Nanobody mutations against ferrous iron transport protein A

The target was ferrous iron transport protein A from Bacillota: MTLDLIKRGQCFKINRIDNETVRSQAIRFGIAEGEWLTCEEVVPAGPIVIRKNRQQIAMGRQLAKEISISLN

The starting nanobody, numbered sequentially like the target: QVQLQESGGGLVQAGGSLRLSCAGSGRTSSIYFMAWFRQAPGKEREFVSSIIWGTGTTVYRDSVKGRFTIARDNAANAVYLQMNSLKPEDTAVYYCAAYIRNEIGFYWGQGTQVTVSS

All structures and binding effects here were predicted by computer, and none was measured in a laboratory.

The first step was Y99H in CDR3. The tyrosine lay against target P47, A58 and M59 and hydrogen-bonded to the backbone of G60. Histidine was predicted to improve binding, and this variant became the parent. Of those contacts, H99 kept only A58. Elsewhere, binder I104 gained a backbone hydrogen bond to target Q25, while binder Y32 lost its hold on target A45 and G46. The smaller ring may have let CDR3 settle differently, but the contacts alone did not explain the gain.

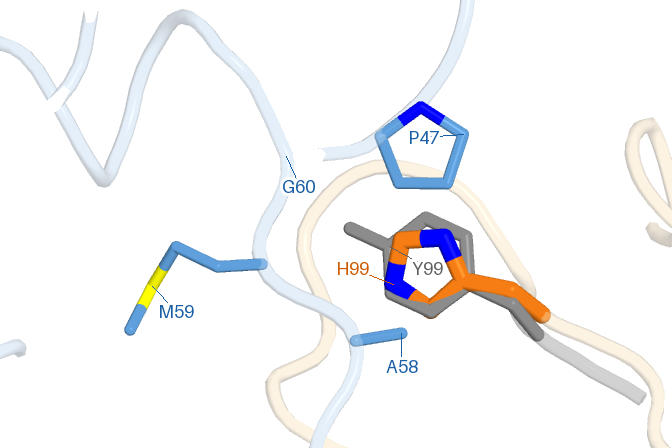
Y99H near target P47, A58, M59 and G60, with the old side chain gray, the new one orange and target residues blue. Only one of the repeated predictions is pictured each time, with dashes for its possible hydrogen bonds; the text goes by what most predictions agree on, which may be fewer bonds.

Next came N102D, at a CDR3 asparagine that only grazed target Q25 and L63. Predicted binding was essentially unchanged, so the parent stayed. The aspartate was just as peripheral, which probably left the added charge little to interact with.

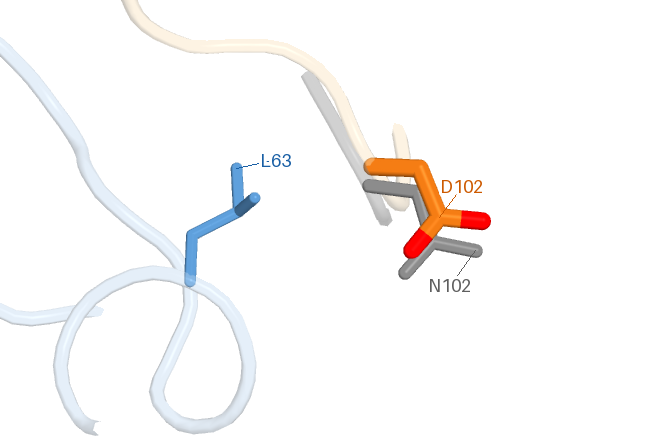
N102D beside target L63.

I104E changed a CDR3 isoleucine that nestled among target Q25, A26, F29, M59 and L63, with its backbone bonded to Q25. This was predicted to impair binding severely. The variant could not be placed on the target with any confidence. That patch is largely hydrophobic, and burying a carboxylate there would likely cost its hydration with little in return.

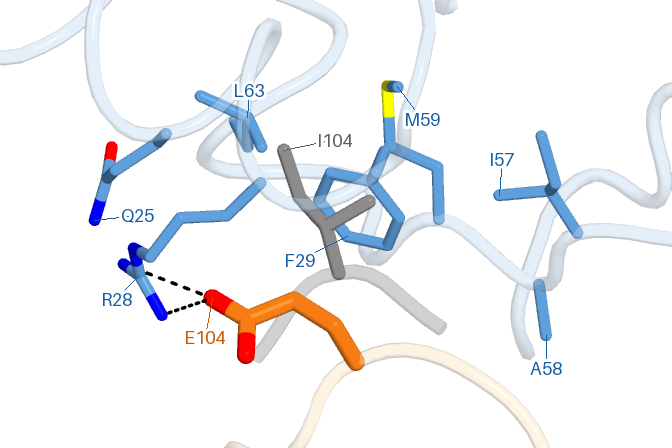
I104E with target Q25, R28, F29, I57, A58, M59 and L63.

Y32N/I104V paired a mutation in CDR1, where the tyrosine now touched target P47, with another at the isoleucine in that hydrophobic patch. The pair was predicted to impair binding and was dropped. Binder N32 had no lasting contact, and V104 kept target Q25, F29 and M59 but no longer reached A26 or L63. New contacts from binder V59 to target P44 and from binder H99 to target P47 did not compensate. Valine, one carbon shorter, may have underfilled the patch, though this step could not separate the two mutations.

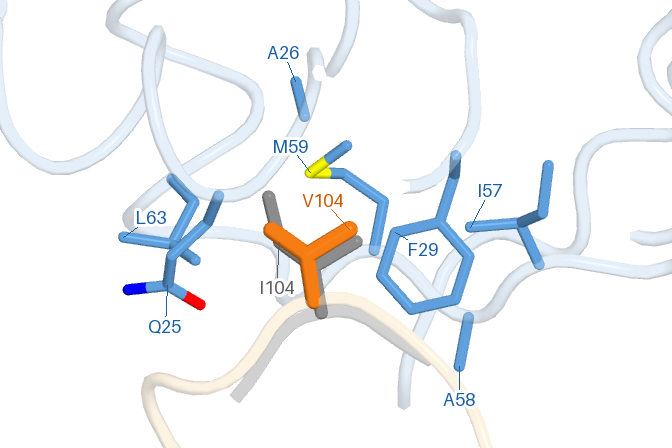
I104V with target Q25, A26, F29, I57, A58, M59 and L63.

The following step was F33A/I52L/T57I. In CDR1, F33 rested on target V43 and P47; in CDR2, I52 touched target V43 and T57 had no regular partner. Together they were predicted to improve binding, and all three went into the new parent. Binder A33 kept target P47, L52 spread across target V43, A45 and G46, and binder I57 reached target P44. Binder Y32 also recovered its hydrogen bond to the backbone of target A45 and its contact with G46, and binder V59 met target V43. Removing the bulky phenyl ring may have let the nonpolar V43 to P47 turn sit more snugly against the leucine, but the credit belonged to the combination.

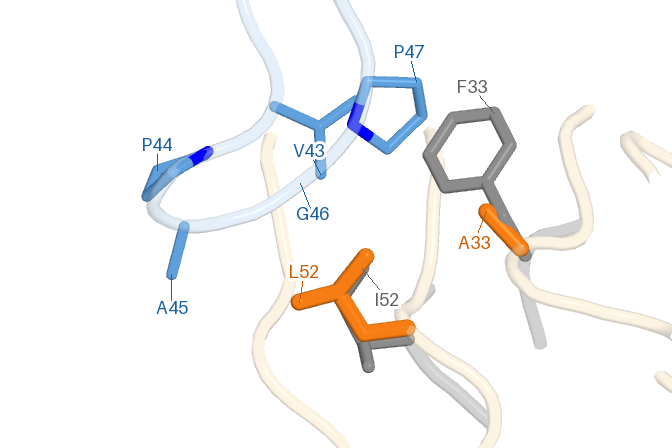
I52L and F33A around target V43, P44, A45, G46 and P47.

N102D was then tried on this new parent, where the asparagine still just skimmed target Q25 and L63. Again, no real effect on binding was predicted, and it was not kept. The aspartate remained at the rim, and a contact between binder E44 and target R54 disappeared without apparent cost.

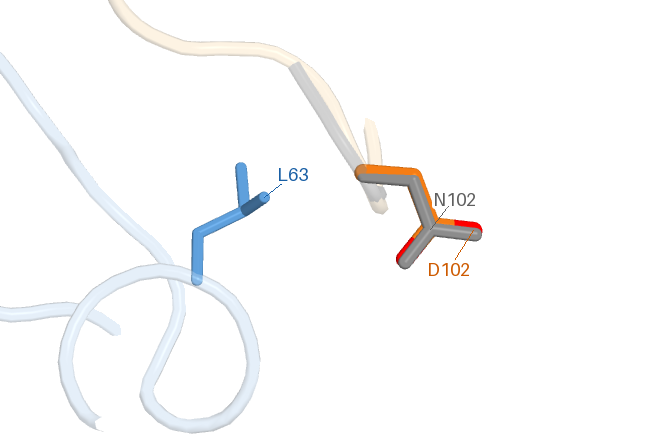
N102D next to target L63.

A33M/L52I/I57S revisited the binder residues around the turn: A33 on target P47, L52 on V43, A45 and G46, and binder I57 on target P44. The prediction was impaired binding, so the parent stood. Binder M33 added target V43, but I52 touched only V43 and S57 lost contact. Binder V59 also came away from target P44, binder E44 from target R54, and binder D62 lost a salt bridge with target R8. A larger residue at 33 and a beta-branched one at 52 resembled the earlier arrangement and may have fitted the turn less well.

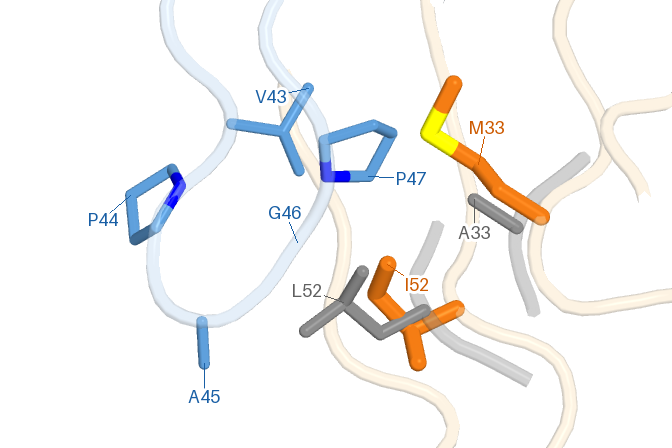
L52I and A33M around target V43, P44, A45, G46 and P47.

I57W replaced the binder isoleucine that leaned on target P44. Tryptophan was predicted to impair binding and was discarded. It still touched P44 and found no other partner. The contacts gave no clear cause, although the large ring may have been awkward to accommodate beside the turn.

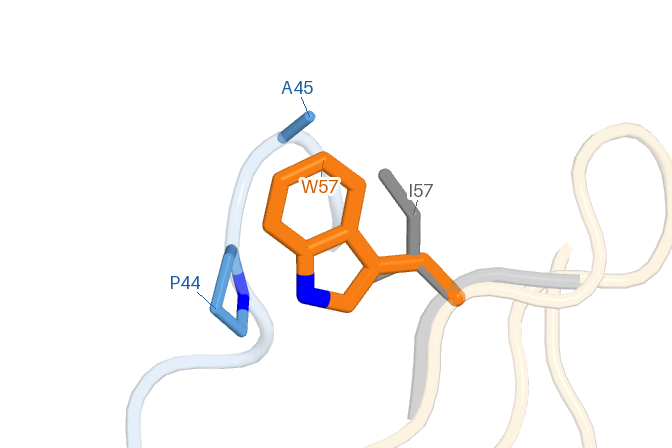
I57W near target P44 and A45.

With I104Q, the mutation fell again on the isoleucine surrounded by target Q25, A26, F29, M59 and L63. A large impairment of binding was predicted. The nanobody adopted a different pose, in which Q104 had no consistent contact with the target. Glutamine is neutral, so the trouble with glutamate was probably more than charge: this site seemed to need a nonpolar side chain to anchor CDR3.

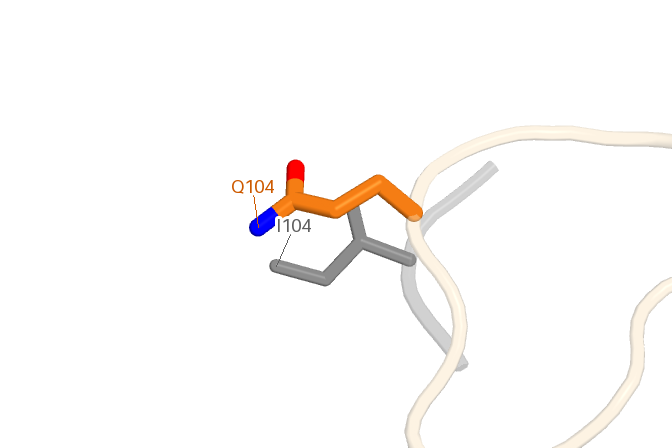
I104Q with the parent overlaid on the variant's pose, where no target residue is near enough to be drawn.

I57G removed the binder side chain that met target P44. Predicted binding stayed about level, and the parent kept its isoleucine. Glycine had no stable contact, so that touch on P44 was apparently dispensable. This pointed toward positions 33 and 52 as the likelier source of the changes seen when all three were mutated together.

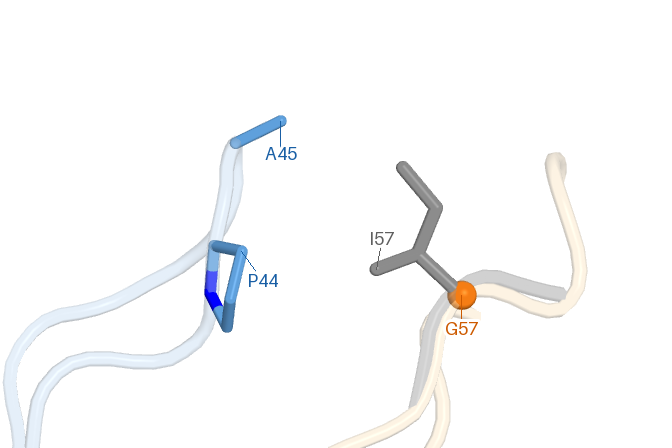
I57G near target P44 and A45.

I57V/I104T/F106I altered the binder's contact with target P44, its isoleucine in the hydrophobic patch, and a CDR3 phenylalanine lying across target V49, Q56, I57 and A58. The combination was predicted to impair binding heavily. No reliable bound arrangement emerged. Since binder position 57 had tolerated glycine, the CDR3 mutations were the likelier causes. Threonine brought a hydroxyl to a nonpolar site, and isoleucine lacked the flat ring that had covered the target's strands.

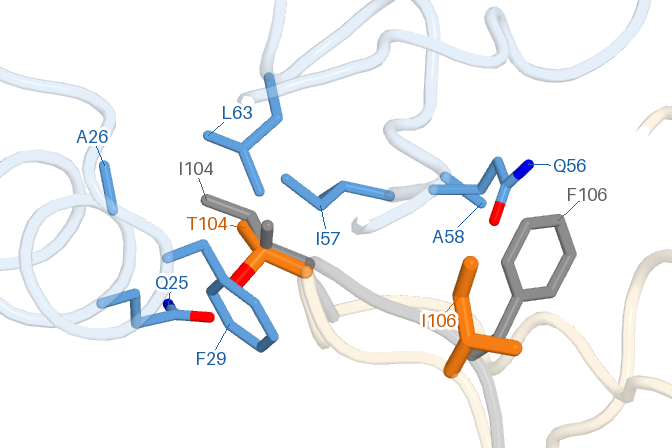
I104T and F106I overlaid on the parent's pose, with target Q25, A26, F29, Q56, I57, A58 and L63.

S50W took a CDR2 serine that only brushed target V43 and made it a tryptophan. Binding was predicted to be greatly impaired, and the serine stayed. The indole did reach target V43, P47 and V49, but binder F37 lost target V49, binder F47 lost its packing against target E40, and binder I57 lost target P44. The ring probably acted as a wedge, making its own contacts while pushing neighboring ones apart.

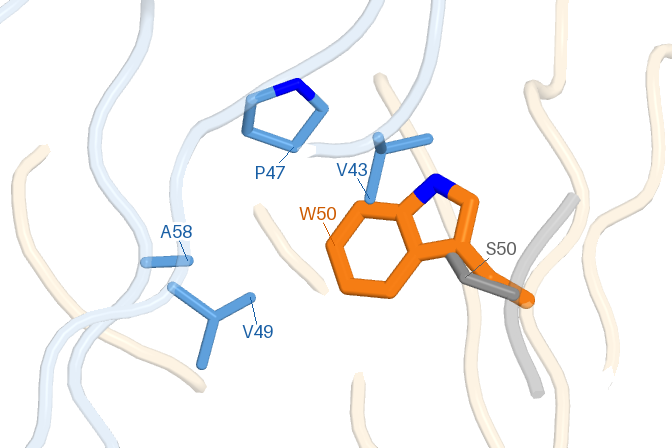
S50W among target V43, P47, V49 and A58.

The next step was L52D/T58F/N102W. Binder L52 covered target V43, A45 and G46, while binder T58 was at the fringe of target P44 and N102 at the fringe of Q25 and L63. This set was predicted to impair binding sharply. D52 kept only target A45, and binder F58 remained marginal. W102 gained a backbone hydrogen bond to target Q25 and a contact with Q62, and binder S50 closed in on target V43, but these did not make up the loss. A carboxylate against the nonpolar turn was the most plausible problem, though the added aromatics could have contributed.

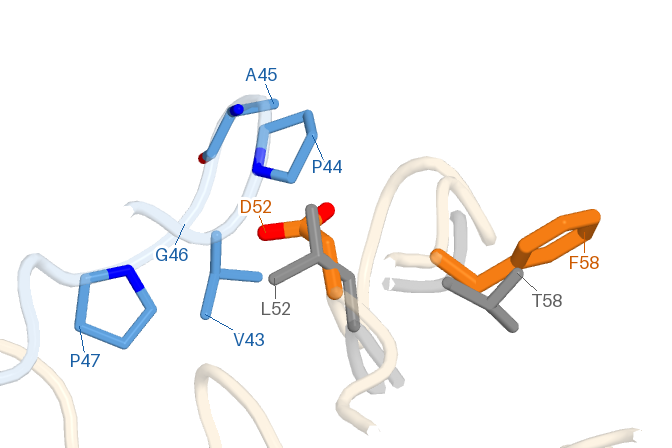
L52D and T58F around target V43, P44, A45, G46 and P47.

W53L/G54R changed two CDR2 residues, neither of which was in sustained contact with the target. The pair was predicted to improve binding, and both mutations entered the parent. Binder L53 and R54 made no lasting contacts either, and the only other difference was that binder E44 stopped touching the target's own R54. The contacts did not account for the improvement. An effect on the shape of CDR2, just beside L52, was one possibility.

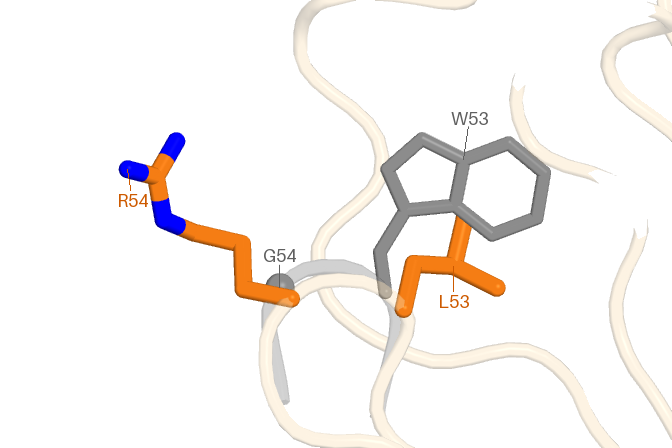
W53L and G54R, with no target residue near enough to be drawn.

Y32R replaced the CDR1 tyrosine that hydrogen-bonded to the backbone of target A45 and lay against G46 and P47. It was predicted to make little difference to binding and was not adopted. The arginine held none of those contacts, which suggested that they contributed little overall.

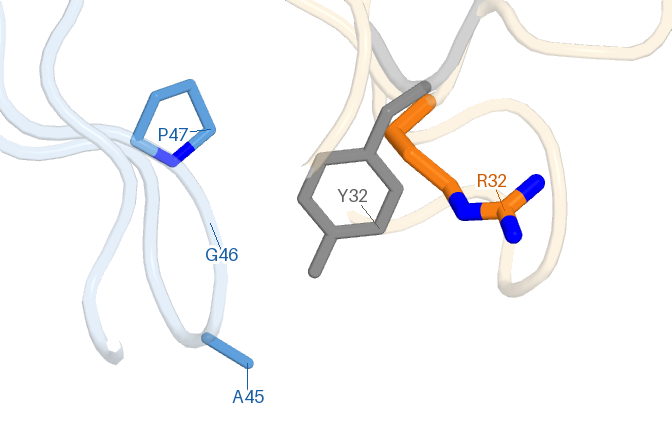
Y32R near target A45, G46 and P47.

R101H mutated a CDR3 arginine with no persistent partner on the target. Predicted binding hardly moved, leaving the parent in place. Histidine did not engage the target either, so the position probably faced solvent.

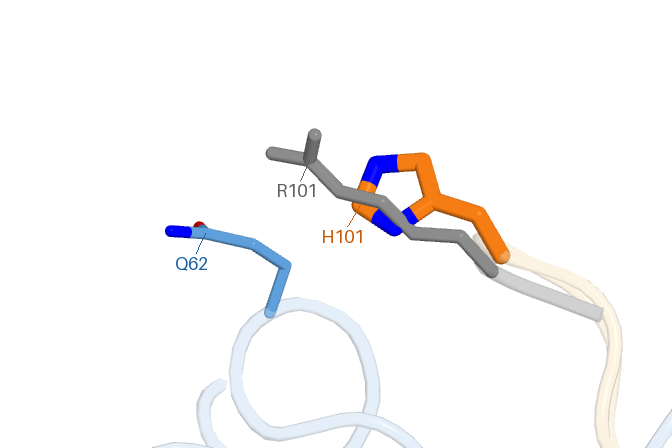
R101H near target Q62.

Y32S put a small polar residue in place of the tyrosine on target A45, G46 and P47. This was predicted neither to improve nor to impair binding appreciably, and the tyrosine stayed. Serine lost the contacts just as arginine had. That tolerance made I104V the likelier cause of the earlier Y32N/I104V result, although that step used a different parent.

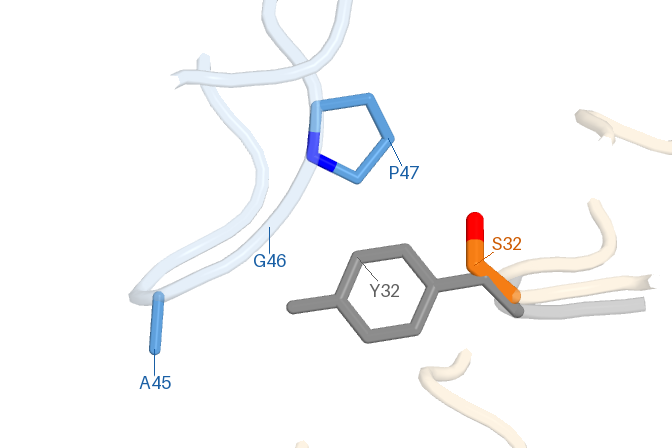
Y32S near target A45, G46 and P47.

L52M/F106A changed the leucine over target V43, A45 and G46 and the phenylalanine over target V49, Q56, I57 and A58. Severely impaired binding was predicted, and the variant was dropped. Its position on the target was too uncertain to assign contacts. Methionine is a fairly conservative replacement for leucine, so the cavity left by removing the phenyl ring was the likelier cause, but F106 was never mutated alone.

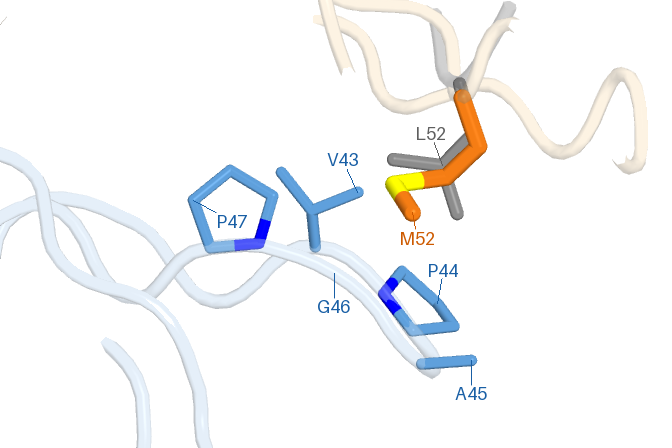
L52M with target V43, P44, A45, G46 and P47.

The best design was the parent after the W53L/G54R step. It carried F33A/I52L/W53L/G54R/T57I/Y99H and was predicted to bind far better than the starting nanobody, with a confidently modelled interface.

Its sequence was: QVQLQESGGGLVQAGGSLRLSCAGSGRTSSIYAMAWFRQAPGKEREFVSSILLRTGITVYRDSVKGRFTIARDNAANAVYLQMNSLKPEDTAVYYCAAHIRNEIGFYWGQGTQVTVSS

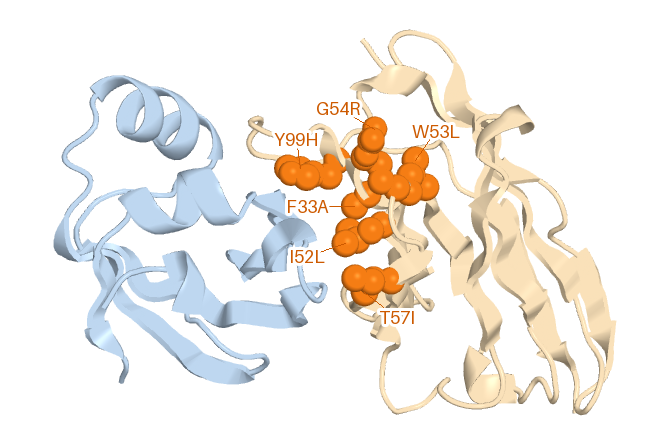
The whole final complex, with the target pale blue, the binder pale orange and side chains that differ from the start as orange spheres.

For this target, the predictions favored a well-fitted hydrophobic anchor in CDR3. Isoleucine at binder position 104 filled the patch formed by target Q25, A26, F29, M59 and L63, and every variant with a polar or charged residue there fared far worse. Beside it, binder G105 made a backbone hydrogen bond with target A58, and F106 covered target V49, Q56, I57 and A58. That aromatic ring looked worth keeping, though the evidence came from combined mutations. Histidine was preferred to tyrosine at binder position 99.

Around the target's V43 to P47 turn, the predictions favored leucine at binder position 52 together with alanine at 33, and the small serine at 50. Leucine at 53 with arginine at 54 helped as a pair, for unclear reasons. The framework supplied the rest of the modelled interface, though it was never mutated: binder F37, F47 and W108 lay against the target's strands, binder R45 hydrogen-bonded to target R51 and Q56, and binder E44 and D62 formed salt bridges with target R51 and R8, respectively.

Binder positions 32, 101 and 102 tolerated the single mutations tried, and 57 tolerated glycine. The predictions argued against polarity at 104, tryptophan at 50 or 57 and, less certainly, a shorter side chain at 104, a charge at 52 or loss of the ring at 106.